Shaping a nanobody against a DUF971 protein

The target is a DUF971 domain-containing protein from a Blastocatellia bacterium, possibly just one domain of it.

Target sequence: MNAHAAVRPRAIKKIGASELHILWSDGHTSIYRASYLRRHCRCALCVDEWTGRPLLAPEAIPDDLTIVSVELVGQYALHFQWSDGHSTGIYPFAQLRALCPCEQCAGASSSHAPLT

Starting nanobody: QVQLVESGGGLAKPGGSLRLSCVATGTLSSLTVVGWYRQAPGKDRELVAEILLGGYLRYADSVKGRFTISRDDAKNAVYLQMSDLKSEDTAVYYCNIEDYSGYSGLLGGYKYWGQGTRVTVSS

Backbone model:
């Protein structure tokens, strides 16, 4: 329908210790590994505000990282407590939707790399 | 206020089959996660199988290839087809529904449990 409509979550479920599933208002379901989300944290401890360079080495994040807790921030974002003790990142729903790691979405998010 | 009624349990021999059914008084939808759990004597309740948001399936490793979960939303029913039963499958089996409809359900749906149906596998 309207390509400019805001995408909102309809349901959010933590699956086991290390997965988050989000059903979106556009009908899409995103499946995220905890380690994947953690590696995309944009807080000031993970990304240099001045240069935009990552302060977080992705290889320092274990693949078996777990979600200790997840909370809503207003009606626009999620906040996570990670098993590595990190909890300073806030993930707006627009950011989460854009980060969907599925094959269809990962290709669509790149303006310089057409789908293969 | 959703009530769940399980049926189809009973006595089976190793290698046998049973089909569990669970009928809900509420409406099943795309915002409803459905599942089967089991509890053997002296053990904690454990997941057997579930149909997640988006239709994704999850099975316990111990039942993969032997059990199949399914749902029929027109009948408000959830099923567990159990094949190649083993003595280790002996347990009380519980139907579970997690309903995400409404605002209060966004980060965790309301969970509903049945009373359970007993499955005994013995020679």
């Amino acid at each position: 329908m309207n390509a400019h409509a805001a995408v909102r979550p309809r349901a959010i479920k933590k699956i086991g210790a290390s997965e988050l599933h989000i059903l979106w208002s556009d009908g899409h379901t995103s499946i995220y590994r905890a380690s994947y989300l953690r590696r995309h944290c944009r807080c000031a401890l993970c990304v240099d505000e001045w240069t935009g360079r990552p302060l977080l080495a992705p290889e320092a994040i274990p693949d078996d990282l777990t979600i200790v807790s997840v909370e809503l921030v207003g009606q626009y974002a999620l906040h996570f407590q990670w098993s590595d003790g990190h909890s300073t990142g806030i993930y707006p729903f627009a950011q989460l939707r854009a980060l969907c790691p599925c094959e269809q979405c990962a290709g669509a998010s790149s303006s310089h790399a057409p789908l293969t | 206020q959703v009530q769940l009624v399980e049926s189809g349990g009973g006595l089976a021999k190793p290698g046998g089959s049973l089909r569990l059914s669970c009928v809900a008084t509420g409406t099943l939808s795309s915002l409803t996660v459905v599942g089967w759990y089991r509890q053997a004597p002296g053990k904690d309740r454990e997941l057997v199988a579930e149909i997640l948001l988006g239709g994704y399936l999850r099975y316990a490793d111990s039942v993969k290839g032997r059990f199949t979960i399914s749902r029929d939303d027109a009948k408000n029913a959830v099923y567990l087809q159990m094949s190649d039963l083993k003595s280790e499958d002996t347990a009380v089996y519980y139907c579970n529904i997690e309903d995400y409809s409404g605002y209060s359900g966004l980060l965790g749906g309301y969970k509903y449990w049945g009373q359970g149906t007993r499955v005994t596998v013995s020679s």

The site lies mainly on strands, around target residues Arg10 to Ile15, His21 to Ile31 and Val70 to Leu72. Numbering is sequential along each chain and follows no antibody scheme. All structures and binding effects here are computed, not measured.

Each design mutates the reference, meaning the best binder so far. Mutated residues belong to the binder, and the partners they touch belong to the target.

1. Problem: Ser30 in CDR1 grazes Leu23, and Leu52 in CDR2 packs against Lys13 and Ile15. Following Ser30Glu and Leu52Trp, how does binding compare with the starting reference? Solution: It is predicted to be far better, and this design becomes the reference. Glu30 forms a salt bridge with Arg10, while Trp52 covers Lys13, His21 and Leu23. Binder Glu50 gains a salt bridge to Lys13 and Tyr56 a hydrogen bond to His21, although Leu31 and Leu53 lose packing. Charge pairing and the broader ring may both contribute.

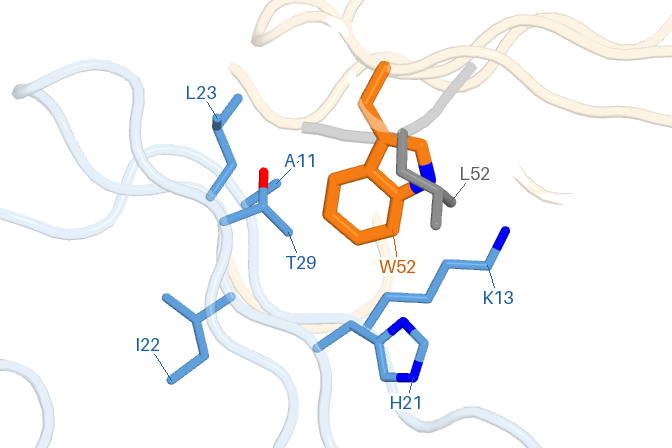
Leu52Trp near Lys13, His21 and Leu23, with the old binder laid onto the new pose, the old side chain gray, the new orange and target residues blue. In every panel, a dashed line is a polar contact in that particular model; the text goes by what most predictions agree on, which may be fewer bonds.

2. Problem: Thr32 in CDR1 brushes Ala11 and Leu23. Tyr56 in CDR2 hydrogen-bonds to His21 and packs against it, Thr29 and Ile31. Is Thr32Ala with Tyr56Gln harmful or helpful? Solution: Very harmful, according to the prediction. No reliable binding arrangement emerges, perhaps because glutamine lacks the ring's packing surface.

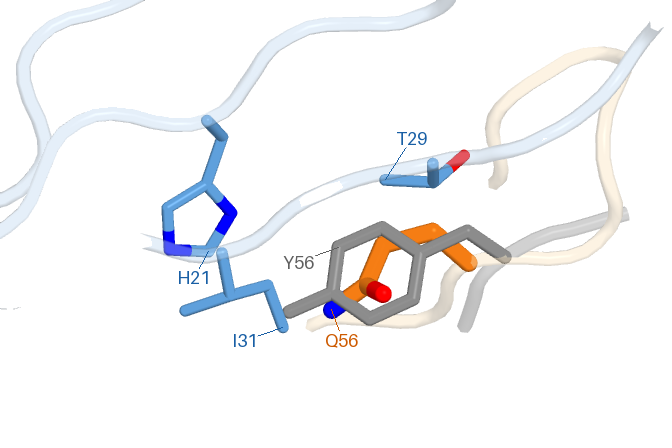
Tyr56Gln beside target His21, Thr29 and Ile31.

3. Problem: In CDR3, Tyr100 rests on Ala11 and Lys13, while Tyr103 has no lasting contact. What do Tyr100Leu and Tyr103Phe do to binding? Solution: They weaken predicted binding greatly, leaving the binder's placement uncertain. Losing the ring that lies against Lys13 is a plausible cause, but the mutations are not separated.

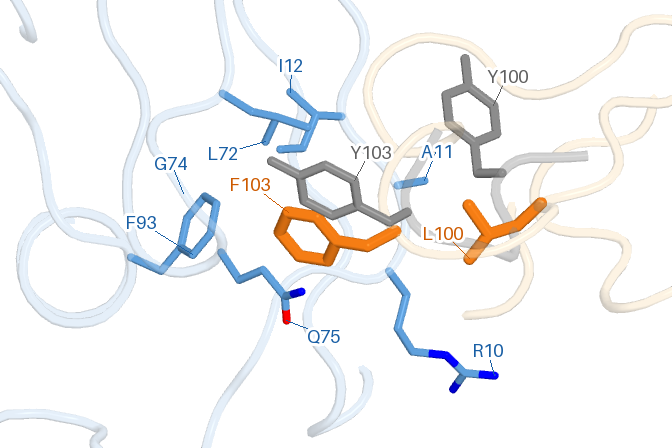
Tyr100Leu and Tyr103Phe near target Ala11, Ile12, Leu72 and Gly74.

4. Problem: Arg58 in CDR2 packs against Ile15, close to the like-charged Lys13. Tyr100 covers Ala11 and Lys13. True or false: Arg58Ile with Tyr100Val strengthens predicted binding. Solution: False; predicted binding gets much weaker, with no dependable pose. Any relief of charge repulsion seems outweighed by lost packing.

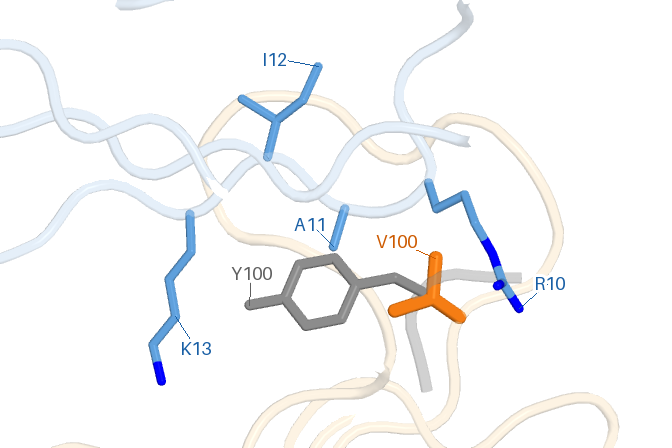
Tyr100Val near target Ala11 and Lys13, with the variant laid onto the earlier pose.

5. Problem: Leu106 in CDR3 packs along Pro9 to Ile12 and shares a backbone hydrogen bond with Ile12. Tyr103 has no stable partner. Is the Tyr103Leu, Leu106Thr variant expected to bind less well than the reference? Solution: Yes, much weaker binding is predicted. Leu103 finds no partner, Thr106 only skims Leu72, and binder Gly108 also loses its backbone bond to Ile12. Threonine may be too small and polar to anchor the loop.

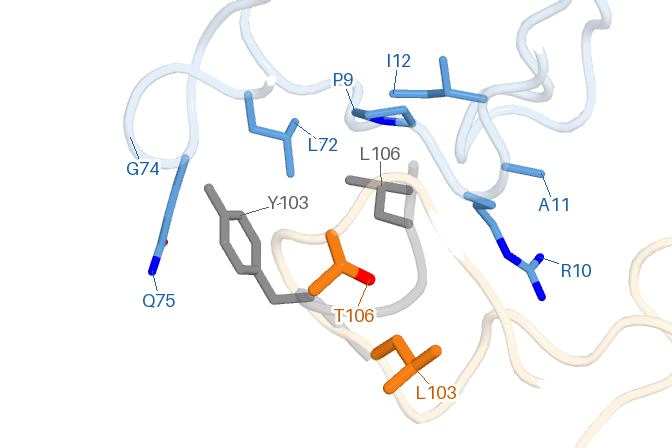
Leu106Thr and Tyr103Leu near target Pro9, Ile12 and Leu72.

6. Problem: Trp52 covers Lys13, His21 and Leu23, and Tyr103 makes no steady contact. Following Trp52Phe and Tyr103Gly, how does binding compare? Solution: It is predicted to be far worse. Phe52 no longer reaches Leu23, Gly103 gains nothing, and binder Tyr56 and Gly108 lose their hydrogen bonds. A smaller ring or a floppier CDR3 could be responsible.

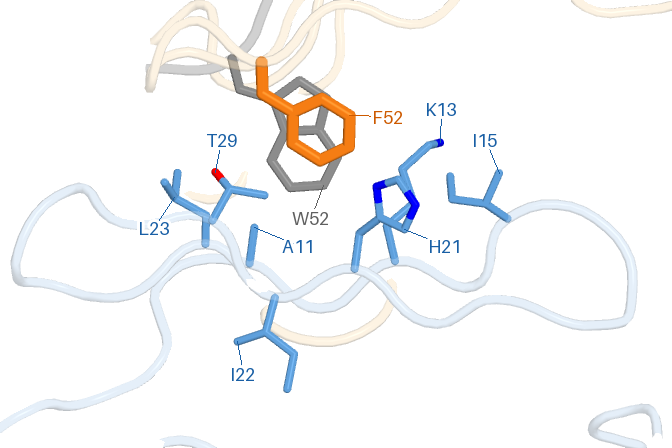
Trp52Phe beside target Lys13, His21 and Leu23.

7. Problem: Gly54 in CDR2 lightly touches Leu23 and Gly27. Leu107 in CDR3 sits against Ile12, Val70, Glu71 and Leu72. Is Gly54Asn with Leu107Tyr harmful or helpful? Solution: Very harmful, the prediction suggests. Asn54 packs against Leu23 and hydrogen-bonds to Thr29 and the Gly27 backbone, but Tyr107 keeps only Ile12 and Val70. Binder Leu106 loses Arg10, and Gly108 its backbone bond. The bulky ring may unseat CDR3.

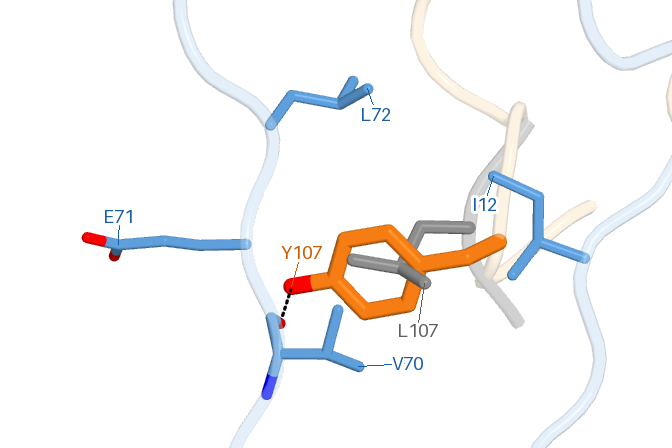
Leu107Tyr near target Ile12, Val70, Glu71 and Leu72.

8. Problem: Glu30 forms a salt bridge with Arg10, and Glu50 in CDR2 with Lys13. What do Glu30Arg and Glu50Val do to binding? Solution: They sharply weaken predicted binding, and no trustworthy pose remains. Removing both acids and adding a positive charge probably suits this basic patch poorly.

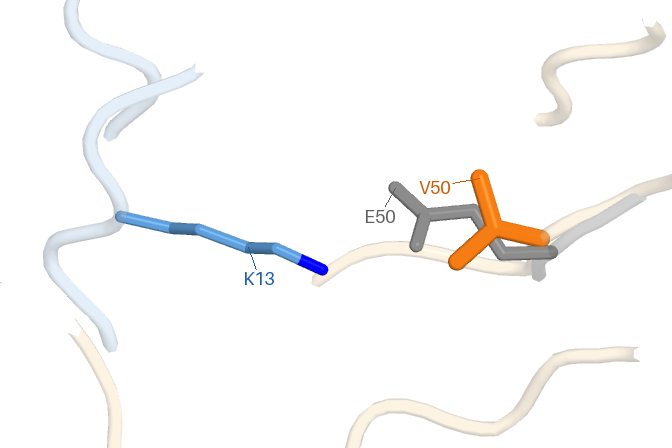
Glu50Val near target Lys13, with the variant laid onto the earlier pose.

9. Problem: Leu106 lies along Pro9 to Ile12, bonded to the Ile12 backbone. True or false: Leu106Ile strengthens predicted binding. Solution: False; predicted binding is essentially unchanged, so the reference stays. Ile106 keeps Pro9, Arg10 and the backbone bond, trading packing on Ala11 and Ile12 for Leu72. Either hydrophobic shape seems acceptable.

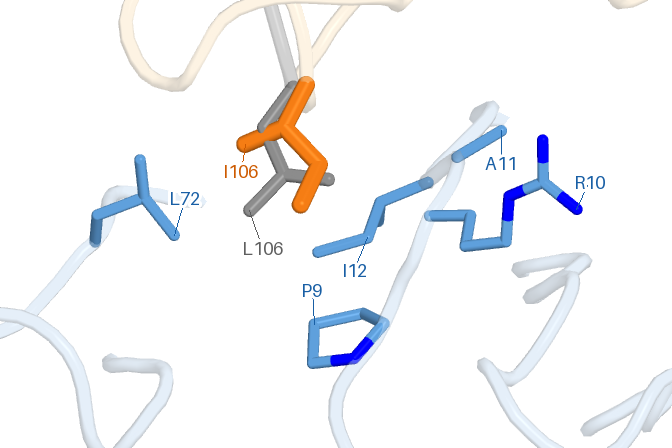
Leu106Ile beside target Pro9, Arg10, Ile12 and Leu72.

10. Problem: Leu53 in CDR2 just reaches Arg10 and Leu23. Is the Leu53Phe variant expected to bind less well than the reference? Solution: Yes, far weaker binding is predicted. Phe53 packs against Ala11, His21 and Leu23, and binder Leu31 regains Arg10. However, Trp52 trades Leu23 for Ile15, and the Glu50 salt bridge and Tyr56 hydrogen bond disappear. The added ring appears to displace useful neighbors.

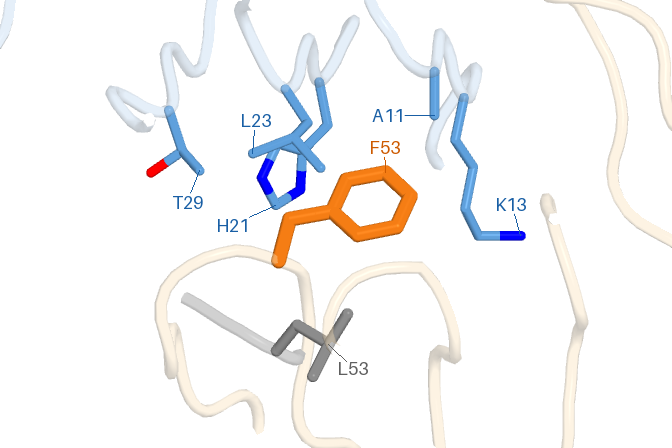
Leu53Phe near target Ala11, His21 and Leu23, with the old binder laid onto the new pose.

11. Problem: Tyr56 hydrogen-bonds to His21 and lies against it, Thr29 and Ile31. Following Tyr56Lys, how does binding compare? Solution: It is predicted to be worse. Lys56 keeps the same contacts, so they do not explain the loss. A rigid, flat ring may simply fit better than a flexible, charged chain.

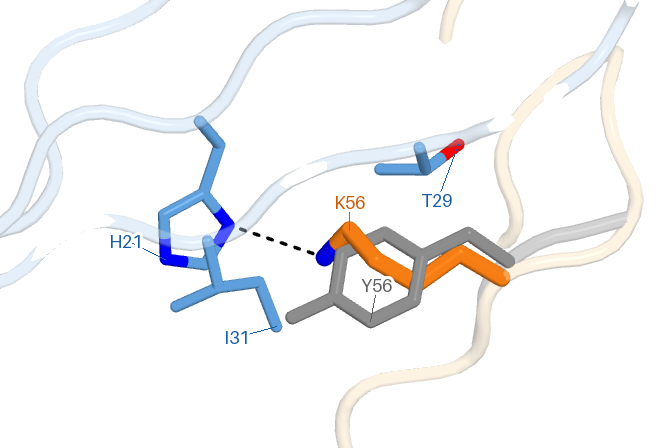
Tyr56Lys beside target His21, Thr29 and Ile31.

12. Problem: Tyr100 packs against Ala11 and Lys13. Is Tyr100Met harmful or helpful? Solution: Very harmful, as modelled. Met100 keeps both partners, yet binder Leu106 loses its packing on Ile12 and Gly108 its backbone bond. This single mutation suggests that tyrosine helps position the rest of CDR3.

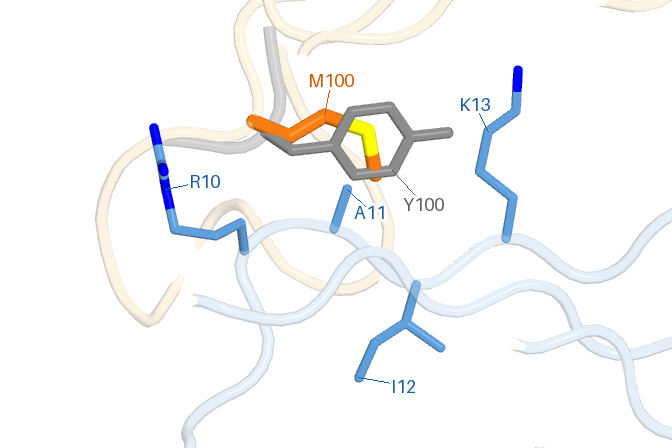
Tyr100Met near target Ala11, Ile12 and Lys13.

13. Problem: Glu98 in CDR3 forms a salt bridge with Lys13, and Tyr100 rests on Ala11 and Lys13. What do Glu98Met and Tyr100Arg do to binding? Solution: They greatly weaken predicted binding, and the pose is unresolved. Lys13 loses an acidic partner and may also repel the arginine.

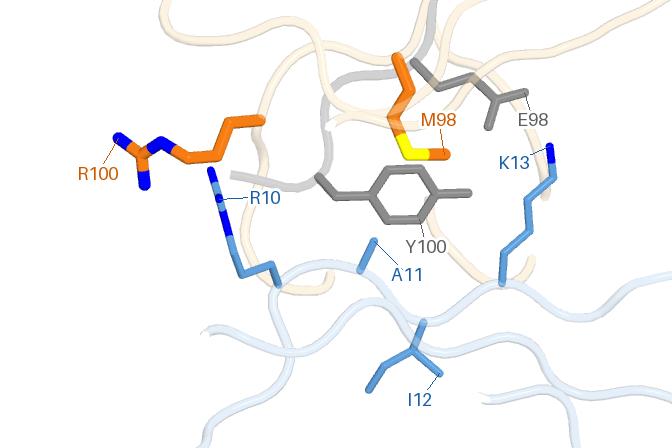
Tyr100Arg and Glu98Met near target Ala11 and Lys13, with the variant laid onto the earlier pose.

14. Problem: Leu107 packs against Ile12, Val70, Glu71 and Leu72. True or false: Leu107Ile strengthens predicted binding. Solution: True, predicted binding improves, and this design becomes the reference. The partners are unchanged and offer no explanation, though branching nearer the backbone may fit more snugly or steady the loop.

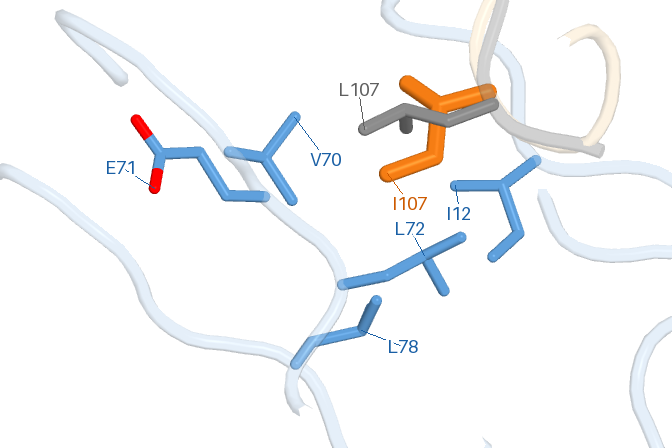
Leu107Ile among target Ile12, Val70, Glu71 and Leu72.

15. Problem: Arg58 touches Ile15 near Lys13, and Gly108 in CDR3 shares a backbone hydrogen bond with Ile12. Is the Arg58Asp, Gly108Leu variant expected to bind less well than the reference? Solution: Yes, much weaker binding is predicted. Neither new residue holds a contact. Binder Tyr56 loses its bond to His21, and Tyr103, which touches Gly74 in this reference, lets go. Aspartate may be too short, and leucine may crowd the backbone pairing.

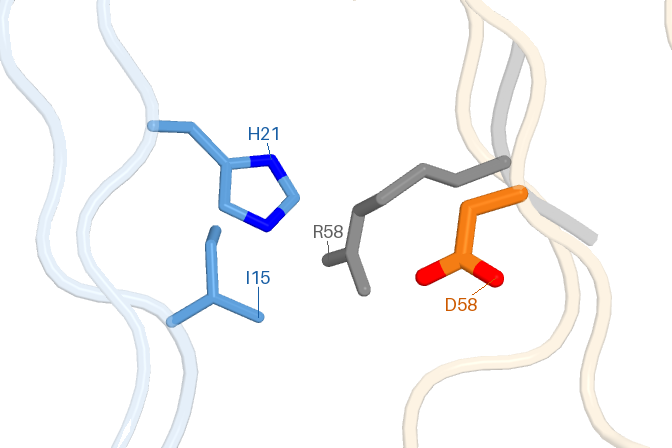
Arg58Asp near target Ile15 and His21.

16. Problem: Tyr56 engages His21, Thr29 and Ile31, while Tyr100 covers Ala11 and Lys13. Following Tyr56Ile and Tyr100Arg, how does binding compare? Solution: It is predicted to be far worse. Ile56 only grazes His21 and Ile31, and Arg100 hydrogen-bonds to the Arg10 backbone. Binder Val33 and Trp52 gain packing, but Glu50, Arg58 and Gly108 lose their holds. Without the two rings, the interface seems to slip.

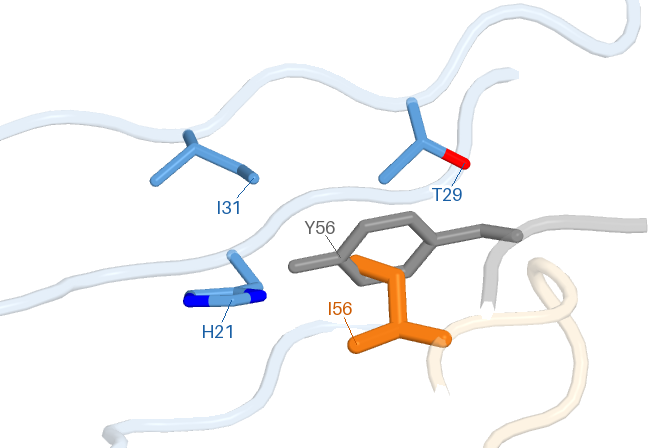
Tyr56Ile beside target His21, Thr29 and Ile31.

17. Problem: Neither Leu28 in CDR1 nor Gly105 in CDR3 steadily touches the target. Is Leu28Ile with Gly105Ser harmful or helpful? Solution: Helpful, the prediction indicates, and this design becomes the reference. Neither new residue gains a contact, and binder Lys111 now sits near the like-charged Lys13. The contacts do not explain the gain, which may come from loop shape.

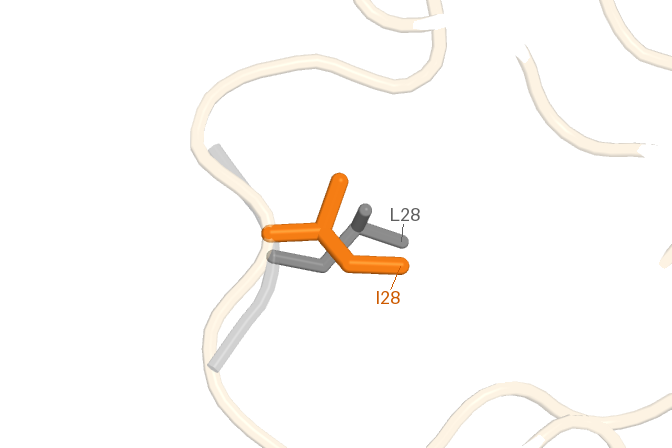
Leu28Ile, with no target residue close enough to be drawn.

18. Problem: Ile107 lies against Ile12, Val70, Glu71 and Leu72. What does Ile107Leu do to binding? Solution: It weakens predicted binding. Leu107 misses Leu72, and binder Tyr103 loses Gly74. In agreement with design 14, isoleucine seems to seat this loop better.

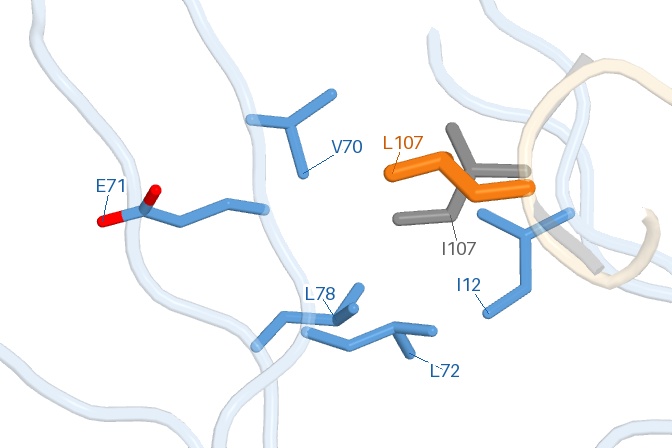
Ile107Leu among target Ile12, Val70, Glu71 and Leu72.

Design 17 is the best overall, carrying Leu28Ile, Ser30Glu, Leu52Trp, Gly105Ser and Leu107Ile. Its modelled interface is confident, and it is predicted to bind far better than the starting nanobody.

Final nanobody: QVQLVESGGGLAKPGGSLRLSCVATGTISELTVVGWYRQAPGKDRELVAEIWLGGYLRYADSVKGRFTISRDDAKNAVYLQMSDLKSEDTAVYYCNIEDYSGYSSLIGGYKYWGQGTRVTVSS

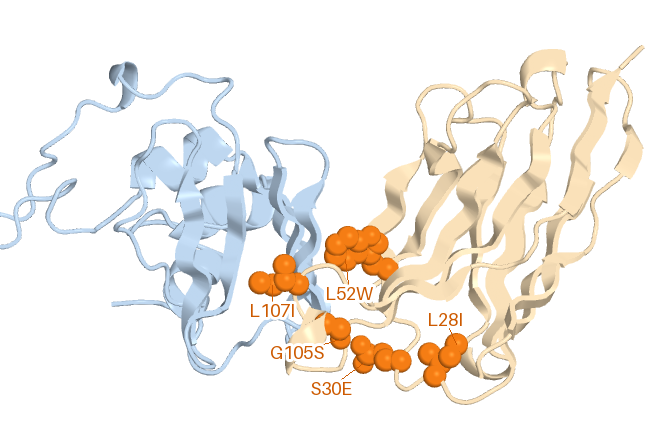
The final complex, with the target pale blue, the binder pale orange and side chains that differ from the start as orange spheres.

For this target, the predictions favor acids at binder positions 30, 50 and 98, facing target Arg10 and Lys13. They favor tryptophan at 52 over target Lys13, His21 and Leu23, tyrosine at 56 against His21, Thr29 and Ile31, and tyrosine at 100 on Ala11 and Lys13. Evidence for the acids and tryptophan comes only from paired mutations.

In CDR3, the favored pattern is leucine or isoleucine at 106, isoleucine at 107 and glycine at 108, with the backbones of 106 and 108 bonded to target Ile12. Binder Tyr103 finishes against target Leu72, Gly74 and Gln75, and Arg58 against Ile15, though neither is tested alone.

The predictions discourage removing the acids, replacing the tyrosines at 56 and 100, and adding bulk at 53 or, less certainly, at 107 and 108. New contacts appear to be worth little when they disturb the salt bridges or the backbone pairing with target Ile12.